The target is the HopJ type III effector protein from Reinekea marina.

Target sequence: MALRICHLKTERPLPIIYFHWFSGKCRASLTIFIEIYKIMTLKELLAVLHTNPESLVFSQVLEAIDSDFEFTPSAFTNGKVHSQASENQGSCKVFAFANQAGLSQAHTLKLFAEHYTEVLENVNGTSHQNIRAFMKSGWKGISFEKKNVLVKK

Starting minibinder: SELFEELADILREVLKRPSLKELLDMREEFRQIMRDILEEMGEEFSEERFDELYEEILEKRREADKNV

Predicted complex (target, then binder):
Amino acid sequence: MALRICHLKTERPLPIIYFHWFSGKCRASLTIFIEIYKIMTLKELLAVLHTNPESLVFSQVLEAIDSDFEFTPSAFTNGKVHSQASENQGSCKVFAFANQAGLSQAHTLKLFAEHYTEVLENVNGTSHQNIRAFMKSGWKGISFEKKNVLVKK
Amino acid sequence: SELFEELADILREVLKRPSLKELLDMREEFRQIMRDILEEMGEEFSEERFDELYEEILEKRREADKNV
């Protein structure tokens, strides 16, 4: 019978329920799964944003938002950059969250984490046009086609 | 094996969280994790199936990172 992981009813399902079934070698391996499986809460995200934003990872920012919100893909405008609902939805989600949370332009840029760092290291590059456009136009250039892009769960 | 596919599904979900750099750096560590679990359970571990799985995860991440 194959073992099923993550059937424990907790806020963050962990593979820990099967931990004691395995040898010490496998238990060490499973500890890595447990550490990666932890989702940062939205409160923790905002705290890290103000205290140590350089430690943020973009995928974890998105997961923290998804933990508290239902996201609906939307076309959106960001200065001179226009995106359809089929593209750039990681940026759409960050902008929708930051707008609802009342974050400054500076704090919003830090939510892009390693992608913002890449832009700063390549000032004349062409990657991440939504980050570059937001650096220029800020909140004045942002609009969403749809209402309710993020709805609190 | 069916256990491999169960672990693969868990890995696909868990590996949404690390950065691309971390995924690249930890590939051999995750290989060993899956090998250890499958061997403990008496199941076959296929290096080829793991490589296909990990390249799938990396490709999905590279595509997602283009949407930023």

Every structure and every effect on binding described here is computed rather than measured.

What happens with E5D + F30K, which shortens an acid in the binder's helix 1 and puts a charge in place of a ring in helix 2, where neither old residue has a steady target contact?

Result: The mutant is predicted to impair binding, so the starting sequence remains the working design. No reliable bound arrangement emerges, and the effects of the two substitutions cannot be separated.

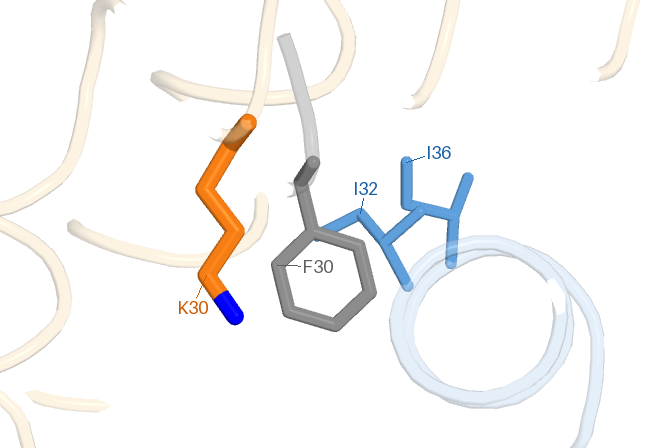
F30K near target I32 and I36, with the old side chain gray, the new one orange and target residues blue. The close-ups each come from a single predicted structure, whose polar contacts are dashed; a bond that most other predictions lack is treated as absent in the text.

Binder E13, in helix 1, has no lasting target partner, while the terminal V68 rests against target F58, F112 and H115 and hydrogen-bonds through its backbone to H128. What does E13M + V68F do?

Result: Predicted affinity increases, and this becomes the working design. F68 keeps the valine's packing partners, adds packing against target H128 and I131, and forms backbone hydrogen bonds with G90 and S91. The binder shifts, its R17 trading target I39 for Q60. The larger ring probably fills this aromatic pocket better, though M13, still without a partner, could contribute indirectly.

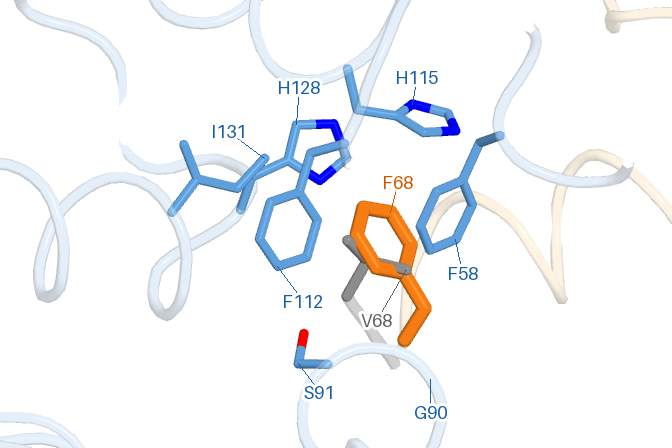
V68F among target F58, G90, S91, F112, H115, H128 and I131.

How does I33D fare, placing an acid at a helix 2 position with no steady target contact in the working design?

Result: Predicted affinity decreases sharply, and the binder cannot be placed with confidence. Its I33 lay against target F33 in the starting complex, so the surroundings may be too nonpolar for a charge. Aspartate also favors helices poorly.

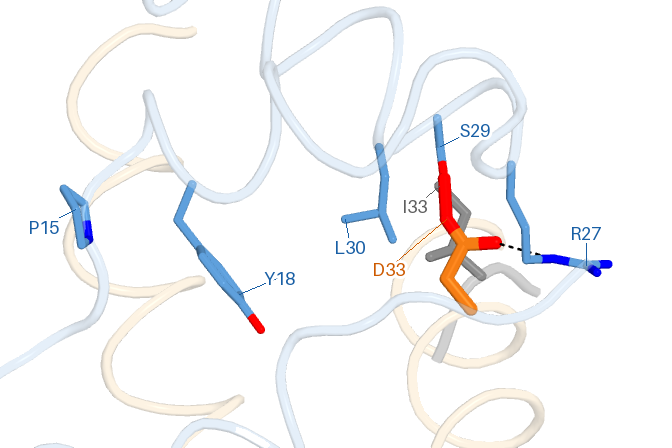
I33D with target P15, Y18, R27, S29 and L30.

Binder P18, in the loop after helix 1, grazes target V57 and S59. What follows from P18M?

Result: The substitution is predicted to improve binding and joins the working design. M18 grazes the same residues, and the binder shifts, losing the backbone hydrogen bond from its K16 to target S59. The contacts do not explain the gain; removing proline may let the loop settle more comfortably.

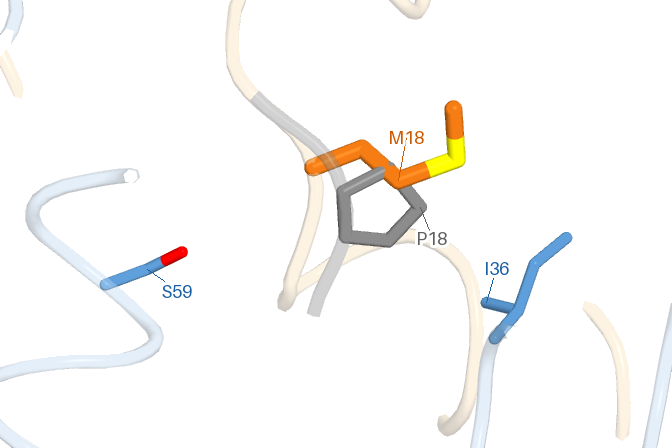
P18M beside target I36 and S59.

In helix 2, binder E22 brushes target V57 and E29 has no regular partner. What comes of removing both acids with E22A + E29Y?

Result: Predicted affinity is about the same, and the mutant is set aside. A22 loses the light contact, Y29 lies against target I32, and binder F30 meets target F33. The added nonpolar contact may be worth little, or may be offset by the alanine.

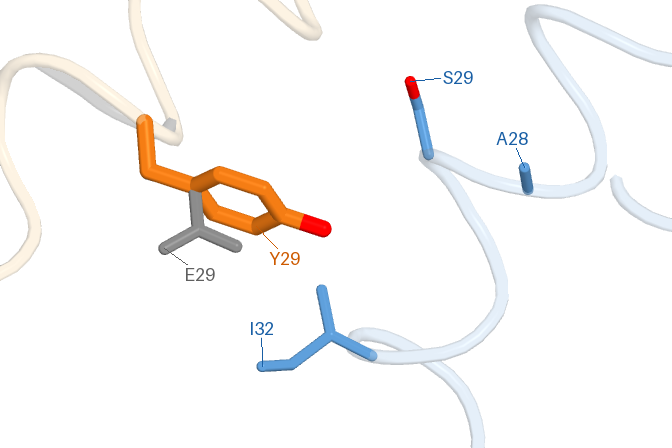
E29Y with target A28, S29 and I32.

Binder R17 lies against target Y37, Q60 and E63, forms a salt bridge with E63, and hydrogen-bonds through its backbone to S59 and Q60. Binder L11, also in helix 1, has no steady contact. What is the effect of L11F + R17E?

Result: The pair is predicted to impair binding severely, leaving no dependable model of the complex. Repulsion between the new glutamate and target E63 is a likely cause, although the bulkier F11 could also disturb the binder.

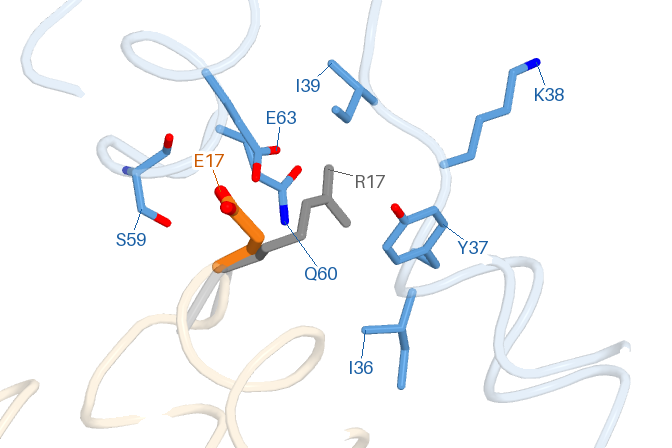
R17E laid onto the earlier design's pose, near target Y37, S59, Q60 and E63.

What about R17V + E40T, which puts a small nonpolar residue in place of that salt-bridging arginine and shortens binder E40, a helix 2 residue resting on target C26?

Result: Predicted affinity decreases. V17 still touches target Y37 and E63, but the salt bridge is gone and its backbone bonds to target R12 instead. T40 moves to target W21. New contacts from binder I10, K16 and S19 apparently fail to compensate, though either substitution could carry the cost.

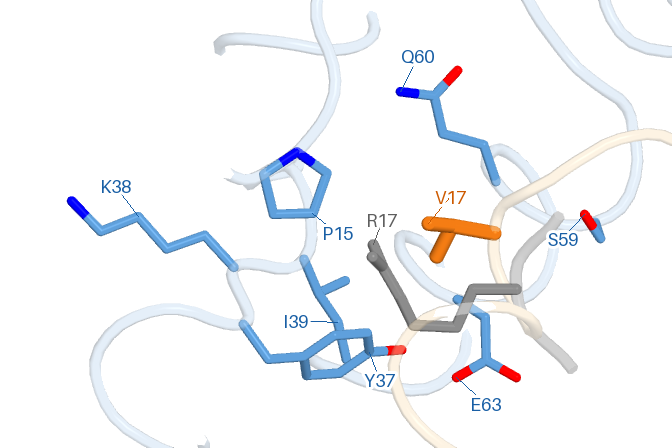
R17V with target Y37, S59, Q60 and E63.

Binder F30 has no consistent contact with the target. What does F30K do on its own?

Result: A large decrease in predicted affinity follows. The binder shifts, and K30 only skims target F33 and E35, without forming a salt bridge. The lysine may sacrifice nonpolar packing within the binder while gaining too little in return.

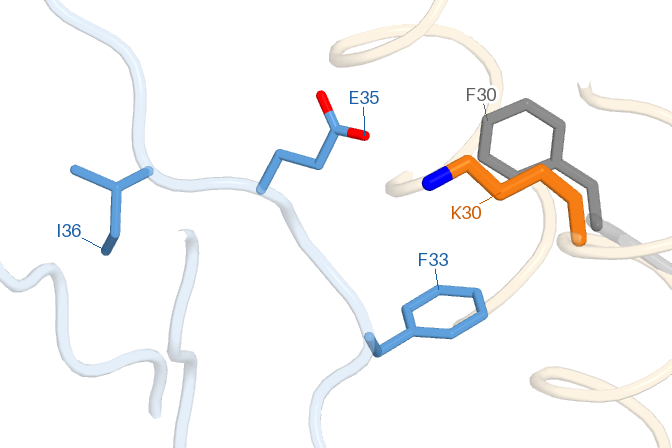
F30K near target F33, E35 and I36.

Binder I33 likewise lacks a steady partner in the working design. How does trimming it with I33A turn out?

Result: Predicted binding is essentially unchanged, and isoleucine stays. A33 settles against target S29, while binder S19 reaches target E114 and binder F30 reaches target I32. Set beside I33D, this suggests that the position tolerates lost bulk, and that aspartate's charge or weak helix preference was the problem.

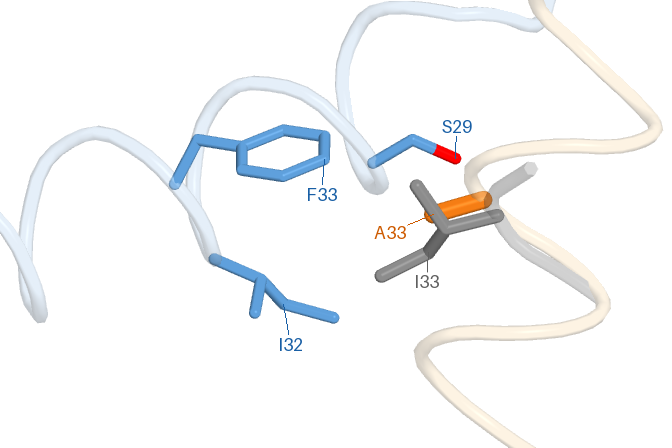
I33A beside target S29, I32 and F33.

Binder M18 lightly touches target V57 and S59, and binder E40 sits against target C26. Where does M18W + E40N lead?

Result: Predicted affinity falls steeply, and no trustworthy placement is found. Tryptophan may be too large for the loop, or asparagine may weaken helix 2, but there are no contacts to decide between these ideas.

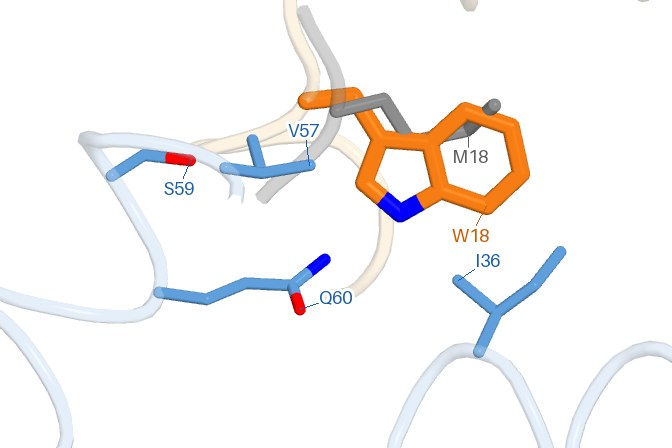
M18W laid onto the earlier design's pose, with target I36, V57, S59 and Q60.

Binder I10, in helix 1, has no persistent target contact, whereas F68 occupies the pocket formed by target F58, F112, H115, H128 and I131. What does I10E + F68V bring?

Result: The mutant is predicted to impair binding. V68 loses the packing against target H128 and I131, and its backbone bonds to H128 in place of S91. E10 finds no partner. This fits a preference for a large ring at position 68, although the new charge may share the blame.

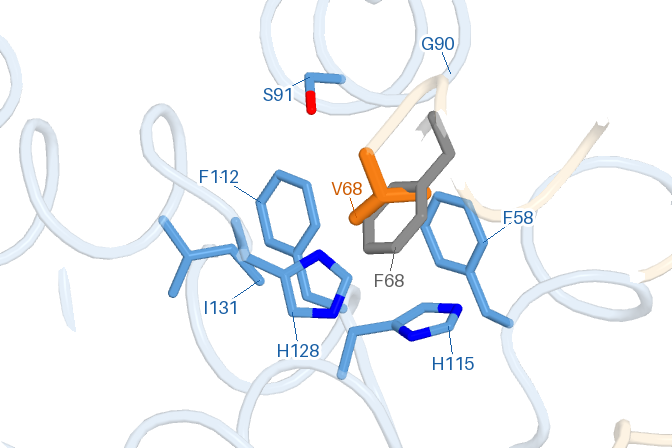
F68V among target F58, S91, F112, H115, H128 and I131.

R17Y + S19A replaces the arginine paired with target E63 and a loop serine that brushes target V57 and E114. How does predicted binding respond?

Result: Predicted affinity decreases greatly. Y17 still lies against target Y37, Q60 and E63, and A19 keeps the serine's light contacts. However, position 17 loses its salt bridge and backbone hydrogen bonds, even as binder K16 regains a bond to target S59. Packing alone seems a poor replacement for arginine's polar interactions, with the caveat that S19A is not tested separately.

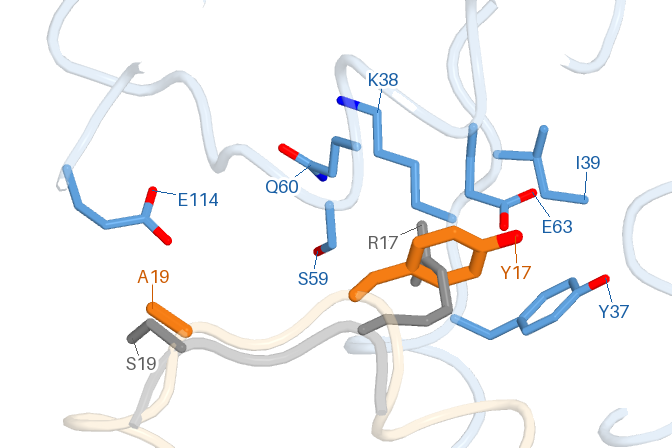
R17Y + S19A with target Y37, S59, Q60, E63 and E114.

What happens with I10V + R61E, which trims binder I10, still without a steady partner, and reverses the charge of a helix 3 residue grazing target S59?

Result: This mutant is predicted to impair binding heavily, and its position on the target becomes uncertain. The sparse original contacts do not explain so large an effect. An acid might be unwelcome near the target's acidic residues, or valine might loosen the binder's packing.

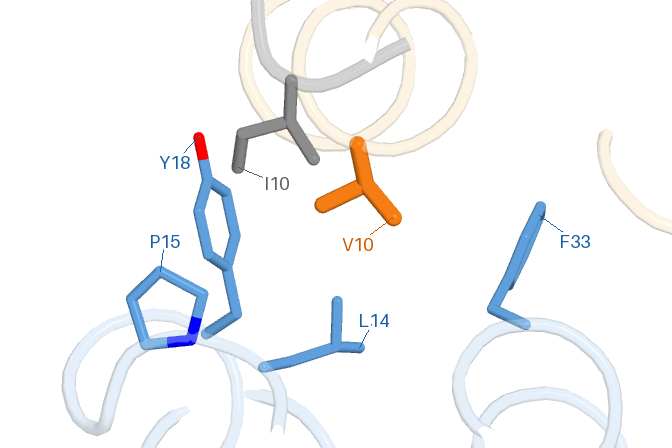
I10V near target L14, P15, Y18 and F33.

Binder E6, in helix 1, makes no steady target contact, and E40 leans on target C26. What is the outcome of E6D + E40Q?

Result: Predicted affinity holds roughly level, so the working design stays. D6 remains unpartnered, Q40 skims target W21, and binder I10 gains contact with target F33. The charge at position 40 appears dispensable.

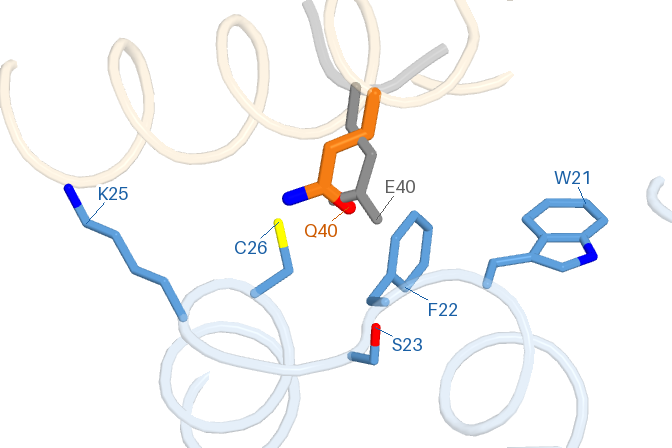
E40Q with target W21, F22, S23, K25 and C26.

How does F30I fare, exchanging the binder's unpartnered helix 2 ring for a branched nonpolar side chain?

Result: There is little change in predicted binding, and the substitution is not kept. The binder shifts, but I30 has no steady target contact either. An aromatic ring is apparently unnecessary here.

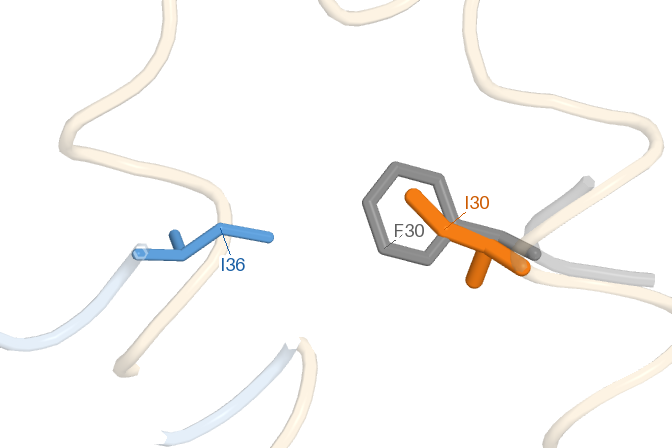
F30I beside target I36.

Binder E22 brushes target V57, while F30 still has no regular partner. What does E22Q + F30K do?

Result: Predicted affinity increases, and both substitutions enter the working design. K30 now forms a salt bridge with target E35, and Q22 still brushes V57. Binder L7 and I10 come against target F33, although binder E29 sits close to the like-charged target E35.

This mutant differs from the lone F30K only by E22Q, so glutamine makes the difference when lysine is present. Perhaps removing the acid lets helix 2 settle where K30 can pair its charge. Whether E22Q would help alone is unknown.

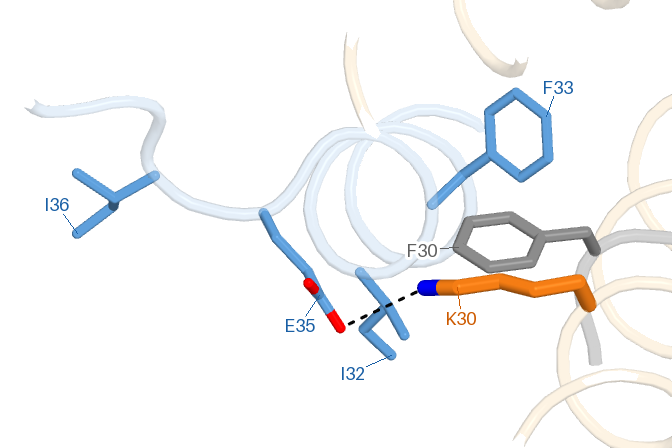
F30K with target I32, F33, E35 and I36.

Binder R17 retains its packing against target Y37, Q60 and E63, its salt bridge and its backbone hydrogen bonds. What follows from R17F?

Result: The substitution is predicted to impair binding drastically and is dropped. No convincing bound arrangement remains. Here the loss belongs to position 17 alone, probably because a neutral ring cannot pair with target E63.

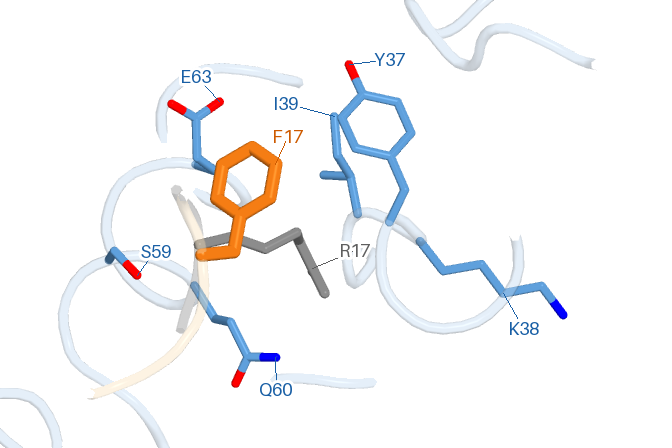
R17F near target Y37, S59, Q60 and E63.

The best design overall carries E13M + P18M + E22Q + F30K + V68F, and its predicted affinity is far higher than that of the starting binder.

Final sequence: SELFEELADILRMVLKRMSLKQLLDMREEKRQIMRDILEEMGEEFSEERFDELYEEILEKRREADKNF

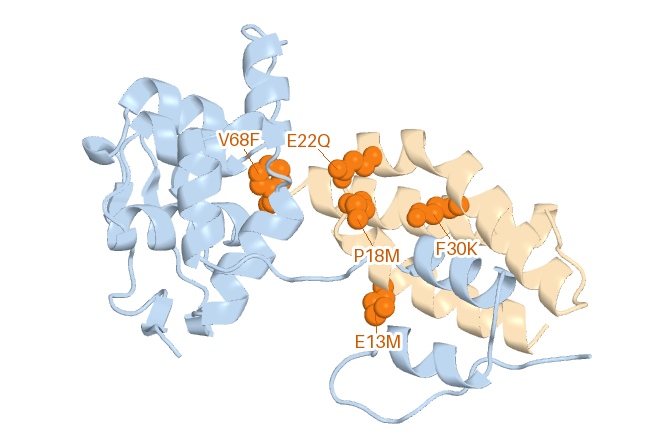
The whole final complex, with the target pale blue, the binder pale orange and side chains that differ from the start as orange spheres.

The predictions favor, most clearly, arginine at binder position 17, where it pairs with target E63, lies against Y37 and holds S59 and Q60 through its backbone. Every mutant replacing it loses predicted affinity. They also favor phenylalanine at position 68, filling the pocket of target F58, F112, H115, H128 and I131, though this position is only ever changed alongside another.

In the confidently modelled final complex, nonpolar binder residues L7, I10, L11, V14, I33 and I37 cover the patch around target F33 and I34, while binder M41 meets target L3, F22 and C26. Methionine is preferred to proline at binder position 18. Position 30 accepts phenylalanine or isoleucine, and lysine is favored there only in the company of Q22, when it reaches target E35.

The predictions argue against aspartate at binder position 33, an unpaired lysine at 30, and acidic, small nonpolar or aromatic replacements at 17. M18W + E40N and I10V + R61E are also disfavored as pairs. Extra contacts alone do not ensure higher predicted affinity, and a substitution disfavored in one setting can be favored in another.